Researcher: The target is the core-binding (CB) domain-containing protein from Fibrobacteraceae.

Target sequence: MPQKSWSKAEEYIFSFLCIKQYVVPSLTVEEFLDFAQKSLPRLSKSSLKAKLSNVKHLLDSQKISNTIPLKPLRNFSKTNEDAIKDLIESFKLR

Starting antibody Fv, numbered sequentially along each chain: VH: EVKLQESGPSLVKPSQTLSLTCSVTGDSVTSNGWSWIRQFPGNRLEYMGFVIPNGNIIYNPSLKSRISITRDTSKNQYYLDLNSVTTEDTAVYYCANTALQYWGQGTTVTVSS VL: DIELTQSPATLSVTPGNSVSISCRASQSLSDFPAMQEVFWYQQKSHESPRLLIKYAGYLASGIPSRFSGSGSGTDFTLSINSVETEDLAVYFCQQTYNLHFTFGGGTKLEIK

This is the structural model for those sequences.
């Protein structure tokens, strides 16, 4: 199936879930993707995984040390970037 | 397998600083989040604070003026310092990862003159 | 602080019967319907707590299937189907909704 475009709300929700999982790492990557899909049922697991790779890139570029076991991908959206930056400040990761 | 072990004194006098060490094996102290929890007489649990993998620390606000959590990457250890203790700080102290999947055995600390 | 109220404080059961333990939060523990930020722990005498349930309903690795969790919003339940004598313990709920994690007061399960 073709990947559907993400809404701004979906990008913020997923960014929040990623930062929360970073702060309280309670799930494996596969468990996290299954969990996130319950909050974002319109999006495929492959789409969620690709977005997590974007989040890894964004955390790396902000020098937030992380162990996300995915190759970073640079094709992040502006909303994803803005959400991650805001959440980094809100969770005091810097 | 990740293993955690607390160490430190079992008796501390009021007004002194309680200092505990957690030794981590099976994971790097910088690869996970790590926490201190205590259990009072009567079973009540309190989450004291944790260090995030990037080194930033989140403290329980009720303890924020008295608590310090630090880590030493060369020894693969992290630490609790609790200042100005009273008898109300008598508890079993646990180290654990932030998600509380791996726990140390716990160490009993009594605050008494 | 988010308060978690567990009930009952003590529960006595004959092996083979089923029990439920309640955890009520002072505010909703979910911003999203699928994300219920409650964890459950078992603590046997002279042992460290043991993780049973993640996110209200996800069984932790190695935990017997007779344990289950449910609930949403402010009301959460740990269920033990067909209690065994080894289940003698104190059970705690915990919230992770905010970064000031809090525990319930515990429920002691006794075996008749």
């Amino acid at each position: 199936m073709p990947q559907k475009s993400w809404s701004k709300a979906e990008e913020y929700i997923f960014s929040f879930l990623c930062i929360k999982q970073y702060v309280v790492p309670s799930l494996t990557v596969e468990e996290f993707l299954d969990f996130a899909q319950k909050s974002l049922p319109r999006l495929s697991k492959s789409s969620l995984k690709a977005k997590l790779s974007n989040v890894k890139h964004l955390l790396d570029s902000q020098k937030i040390s992380n162990t996300i076991p995915l190759k970073p991908l640079r094709n992040f959206s502006k909303t994803n970037e803005d959400a991650i930056k805001d959440l980094i400040e809100s969770f005091k990761l810097r | 397998e990740v293993k955690l072990q607390e160490s430190g004194p079992s008796l501390v006098k009021p007004s002194q600083t309680l200092s505990l060490t957690c030794s981590v094996t099976g994971d790097s102290v910088t690869s996970n989040g790590w926490s201190w929890i205590r259990q009072f007489p009567g079973n009540r649990l309190e989450y004291m604070g944790f260090v995030i993998p990037n080194g930033n620390i989140i403290y329980n606000p009720s303890l924020k003026s008295r608590i310090s959590i630090t880590r030493d990457t060369s020894k693969n250890q992290y630490y609790l310092d609790l200042n100005s203790v009273t008898t109300e700080d008598t508890a079993v102290y646990y180290c654990a990862n932030t998600a509380l999947q791996y726990w140390g055995q716990g160490t009993t600390v009594t605050v008494s003159s | 602080d988010i308060e978690l109220t567990q009930s009952p404080a003590t529960l006595s059961v004959t092996p083979g019967n089923s029990v439920s333990i309640s955890c009520r939060a002072s505010q909703s523990l979910s911003d999203f319907p699928a994300m219920q930020e409650v964890f459950w722990y078992q603590q046997k005498s002279h042992e460290s707590p043991r993780l049973l349930i993640k996110y209200a309903g996800y069984l932790a690795s190695g935990i017997p299937s007779r344990f289950s969790g449910s609930g949403s919003g402010t009301d959460f339940t740990l269920s033990i189907n067909s209690v065994e004598t080894e289940d003698l313990a104190v059970y705690f709920c915990q919230q992770t909704y905010n970064l000031h994690f809090t525990f319930g007061g515990g429920t002691k399960l006794e075996i008749k």

Modeller: Every complex here is modelled, so structures and binding outcomes alike are predictions rather than measurements.

Researcher: What does heavy A99→N, in CDR-H3, do?

Modeller: It is expected to hurt badly. Alanine rests against target S26. Asparagine keeps that contact and hydrogen-bonds to the backbone of target P25, but heavy I52 loses its hold on target Y22 and V23. The larger side chain may shift how this target loop is seated, costing more than the new bond repays. The starting design remains the parent.

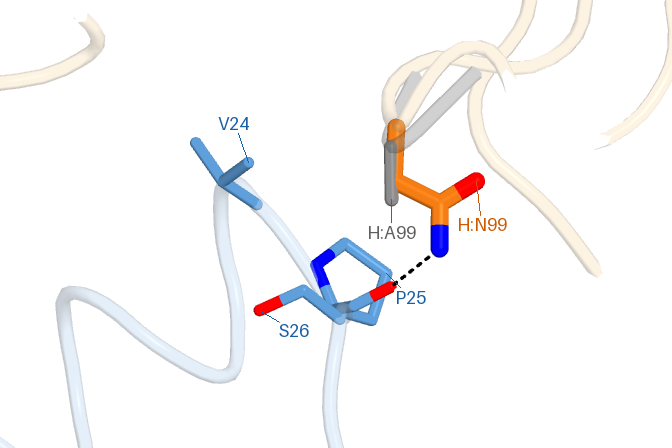
Heavy A99→N beside target V24, P25 and S26, with the old side chain gray, the new one orange and target residues blue. Throughout, dashed lines are the polar contacts of just the one model drawn; the text goes by what most predictions agree on, which may be fewer bonds.

Researcher: And light P33→A, in CDR-L1?

Modeller: This design is predicted to bind more tightly and becomes the parent. Proline has no consistent partner, whereas alanine touches target L17 and hydrogen-bonds through its backbone to target S39. Nearby, light D31 gains target F16 and light F32 gains target Y12. Removing proline frees a backbone NH and relaxes the loop, which plausibly lets it settle against the target helices.

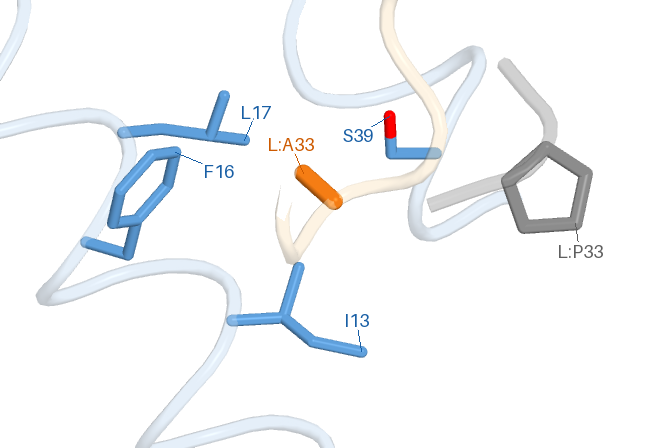
Light P33→A near target I13, F16, L17 and S39, with the old binder laid onto the new pose.

Researcher: What about heavy Q101→R, in CDR-H3?

Modeller: Predicted binding is about the same, so the parent stays. Glutamine lies against target S26 and hydrogen-bonds to its backbone, while arginine finds no lasting contact. That bond appears dispensable.

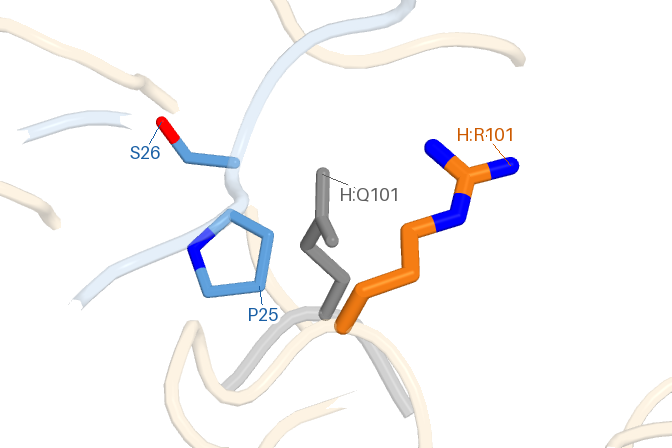
Heavy Q101→R beside target P25 and S26.

Researcher: How does light K54→F + light Y55→V fare, where the framework meets CDR-L2?

Modeller: It is predicted to bind far more weakly and is dropped. In the parent, light K54 touches target L27 and light Y55 touches target F35. The mutant cannot be placed reliably on the target, so its contacts are unknown. Losing a positive charge at one position and a ring at the other could matter, but neither mutation can be singled out.

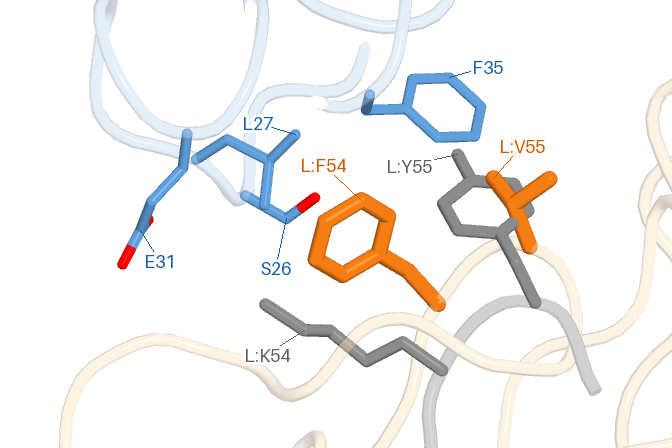
Light K54→F + light Y55→V with target S26, L27, E31 and F35.

Researcher: And heavy N56→D + heavy Q101→E, in CDR-H2 and CDR-H3?

Modeller: Together they are expected to hurt, and the parent is kept. Heavy N56 hydrogen-bonds to the backbone of target K92 and L93, and heavy Q101 to that of target S26. Both acids merely graze the target. Carboxylates cannot donate hydrogen bonds as amides do, and they are costly to strip of water. Since arginine loses the position 101 bond harmlessly, the added negative charge or the change at 56 is the likelier cause.

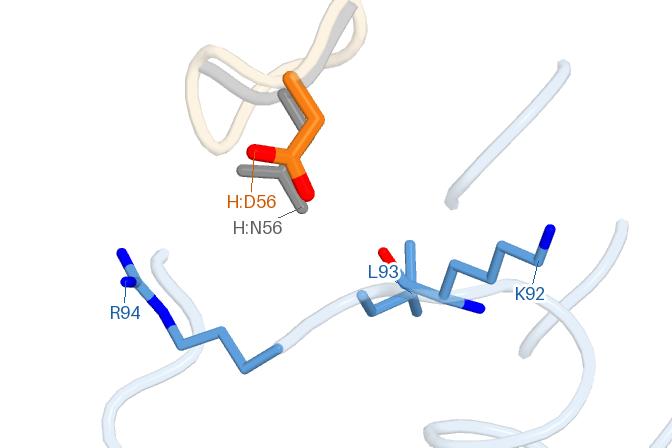
Heavy N56→D beside target K92, L93 and R94.

Researcher: What happens with heavy A99→Y + light A33→S?

Modeller: The design is predicted to bind much more weakly and is set aside. The parent's heavy A99 meets target S26, and its light A33 meets target L17 and S39, but the mutant has no trustworthy arrangement to compare. Crowding at heavy 99 would fit the asparagine result, though the serine may also contribute.

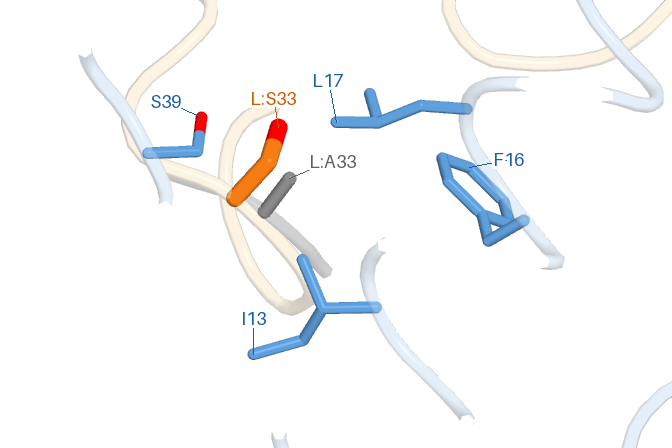
Light A33→S with target I13, F16, L17 and S39.

Researcher: What does heavy I52→L do in CDR-H2?

Modeller: It is expected to help, and it joins the parent. Isoleucine touches target V23 and L93, while leucine keeps only V23. Elsewhere, heavy I58 gains contact with target K92, heavy A99 with target V24, and light E37 with target K20. The benefit may come from how the surrounding interface settles.

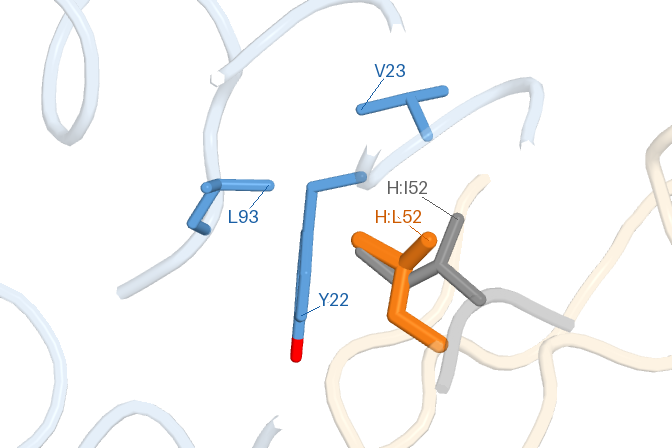
Heavy I52→L among target Y22, V23 and L93.

Researcher: And light F32→I + light Y58→L, in CDR-L1 and CDR-L2?

Modeller: This design is predicted to bind more tightly, so both mutations carry forward. At light 32, isoleucine keeps target Y12 and F16 but gives up I13. At light 58, leucine keeps target F35 and trades K38 for E31. Light Y55 also gains target L27, while heavy Q101 lies less closely against target S26. Smaller aliphatic groups may nestle better against these aromatic-rich helices, although the credit belongs to the pair.

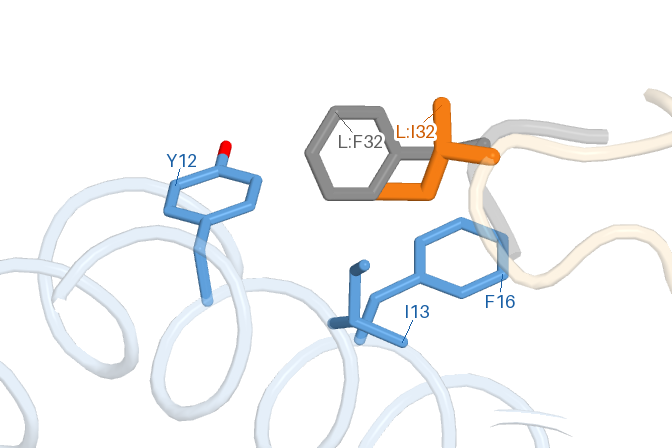
Light F32→I beside target Y12, I13 and F16.

Researcher: How about heavy I58→Y, in CDR-H2?

Modeller: Little change is expected, and the parent stands. Isoleucine leans on target K92, whereas tyrosine makes no persistent contact, which suggests that this interaction contributes little.

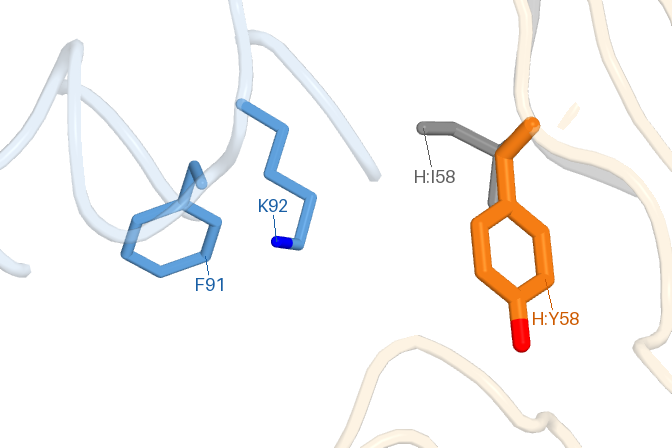
Heavy I58→Y near target F91 and K92.

Researcher: What of light M35→V, in CDR-L1?

Modeller: It is predicted to bind about as tightly as the parent, which is retained. Methionine spans target L17 and F35, and the shorter valine reaches only F35. Light K54 loses its salt bridge to target E31, while light Y55 gains a hydrogen bond to target S26, so losses and gains may roughly cancel.

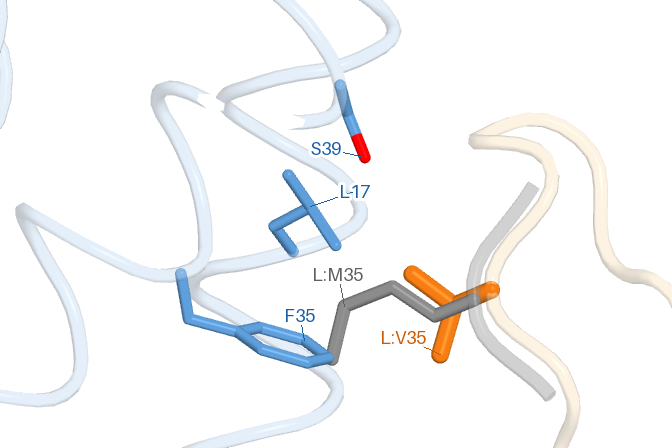
Light M35→V with target L17, F35 and S39.

Researcher: And heavy N56→I + heavy Q101→R?

Modeller: The pair is expected neither to help nor to hurt, and is not adopted. Isoleucine gives up the hydrogen bond to the target K92 backbone but lies against target L93 and R94. Arginine again loses target S26, and heavy N54 gains a hydrogen bond to target Y22. Both original bonds can apparently go, which points toward charge as the trouble with the earlier acidic pair.

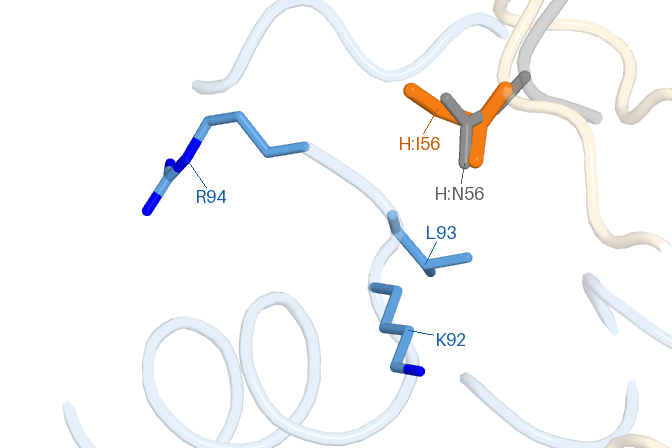
Heavy N56→I beside target K92, L93 and R94.

Researcher: What does heavy L52→T do?

Modeller: Predicted binding hardly moves, and leucine stays. In the current parent it touches target Y22 and V23, whereas threonine touches target L93. Heavy N54 moves against target Y22, and heavy T98 takes over target V24 from heavy A99. Neighbours seem to compensate, though the contacts do not clearly explain why threonine matches leucine when isoleucine falls short.

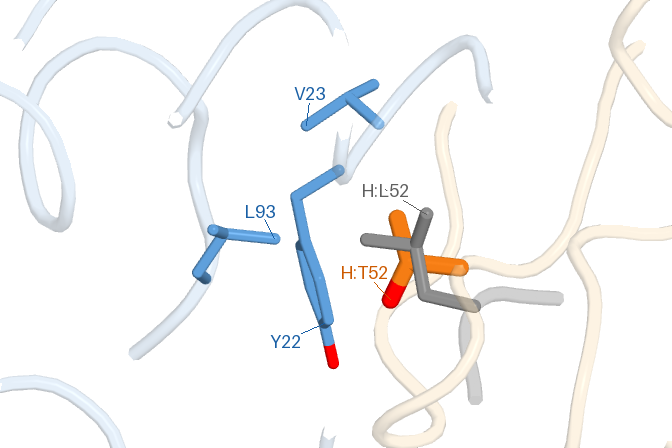
Heavy L52→T among target Y22, V23 and L93.

Researcher: And light E37→D, in CDR-L1?

Modeller: It is expected to be neutral, leaving the parent unchanged. Glutamate both lies along target K20 and forms a salt bridge with it. The shorter aspartate keeps just the bridge, so the charge pairing seems to matter more than length.

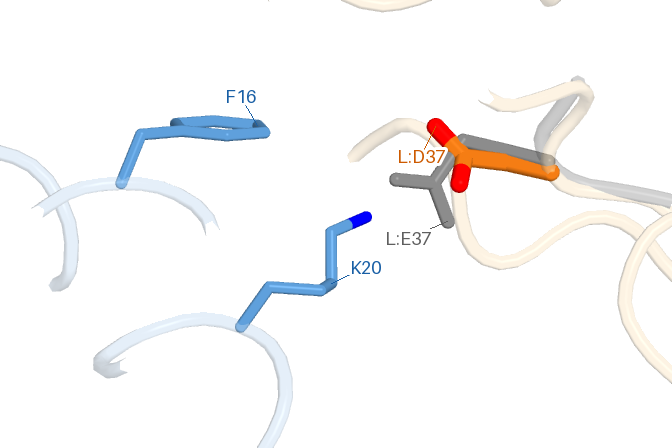
Light E37→D near target F16 and K20.

Researcher: How does light E37→G + light L58→I fare?

Modeller: That design is predicted to bind more weakly and is discarded. Glycine loses the salt bridge to target K20, although the light Y97 backbone gains a hydrogen bond to that lysine. Where leucine sits against target E31 and F35, isoleucine only brushes target L27 and E31. The missing charge, a looser loop or the altered branching could each be responsible.

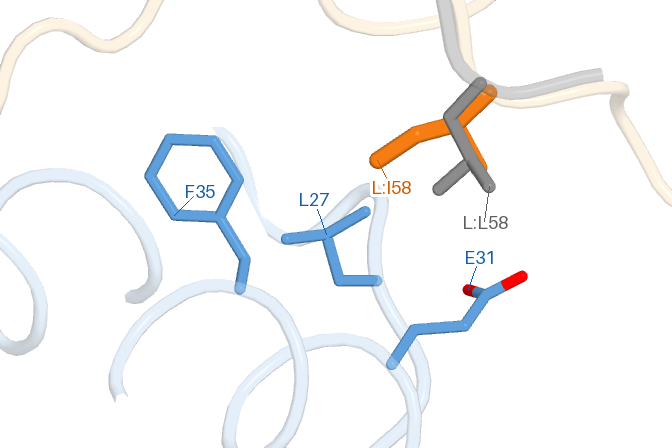
Light L58→I with target L27, E31 and F35.

Researcher: What about heavy T98→V, in CDR-H3?

Modeller: No real change in binding is predicted, so threonine remains. It only skims target V23 and P25, while the similarly shaped but nonpolar valine settles against target V24. However, light T96 loses that same residue and light E37 fits less closely against target K20, perhaps offsetting the gain.

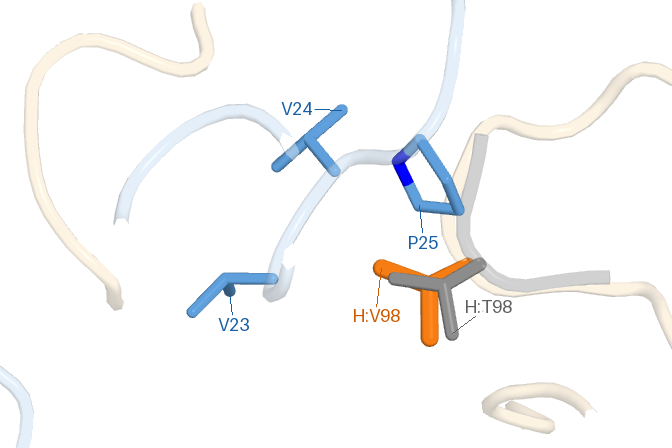
Heavy T98→V beside target V23, V24 and P25.

Researcher: And light Y55→W, in CDR-L2?

Modeller: It is predicted to bind comparably and is not carried forward. Tyrosine contacts target L27 and F35. Tryptophan keeps target F35, trades L27 for K20 and hydrogen-bonds to S26. Meanwhile, light M35 loses target L17 and light L58 loses target E31. The bigger ring seems to fit, at some expense to its neighbours.

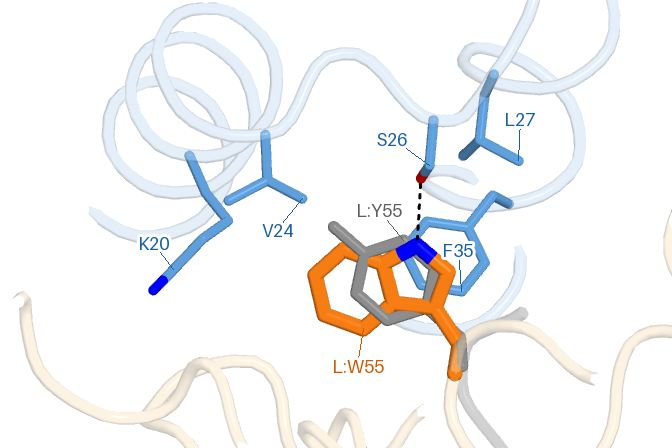
Light Y55→W with target K20, V24, S26, L27 and F35.

Researcher: Which design comes out best overall?

Modeller: The one carrying heavy I52→L + light F32→I + light P33→A + light Y58→L. It is predicted to bind far more tightly than the start, and its interface is modelled with confidence.

Final sequence: VH: EVKLQESGPSLVKPSQTLSLTCSVTGDSVTSNGWSWIRQFPGNRLEYMGFVLPNGNIIYNPSLKSRISITRDTSKNQYYLDLNSVTTEDTAVYYCANTALQYWGQGTTVTVSS VL: DIELTQSPATLSVTPGNSVSISCRASQSLSDIAAMQEVFWYQQKSHESPRLLIKYAGLLASGIPSRFSGSGSGTDFTLSINSVETEDLAVYFCQQTYNLHFTFGGGTKLEIK

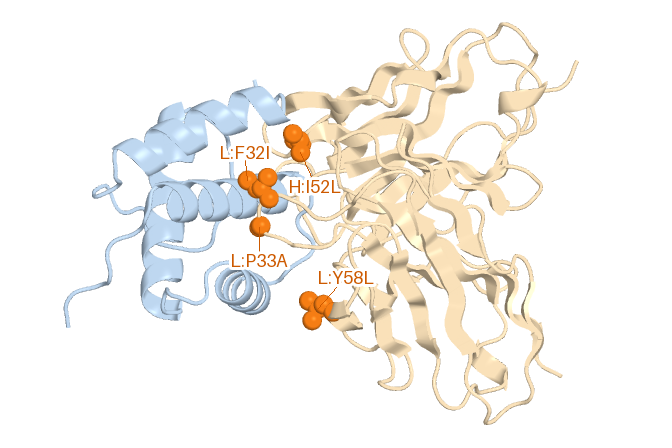
The whole final complex, with the target pale blue, the binder pale orange and side chains that differ from the start as orange spheres.

Researcher: So what does this target want from a binder?

Modeller: On the target helices, the predictions favor nonpolar cover for Y12, F16, L17 and F35. That means alanine rather than proline at light 33, isoleucine at light 32 together with leucine at light 58, methionine or valine at light 35, and an aromatic ring at light 55. They also favor an acid of either length at light 37, facing target K20. In the best design, light K54 links target S26 and E31.

Along target Y22 to S26, they favor a small alanine at heavy 99 and leucine or threonine at heavy 52. Heavy F50, P53 and N54 and light F101 also line this stretch, though no design varies them. Heavy 58 and 98 tolerate the substitutions tried.

The predictions argue against bulk at heavy 99. They also disfavor three changes seen only as pairs: acids at heavy 56 and 101, phenylalanine and valine at light 54 and 55, and glycine at light 37 with isoleucine at light 58.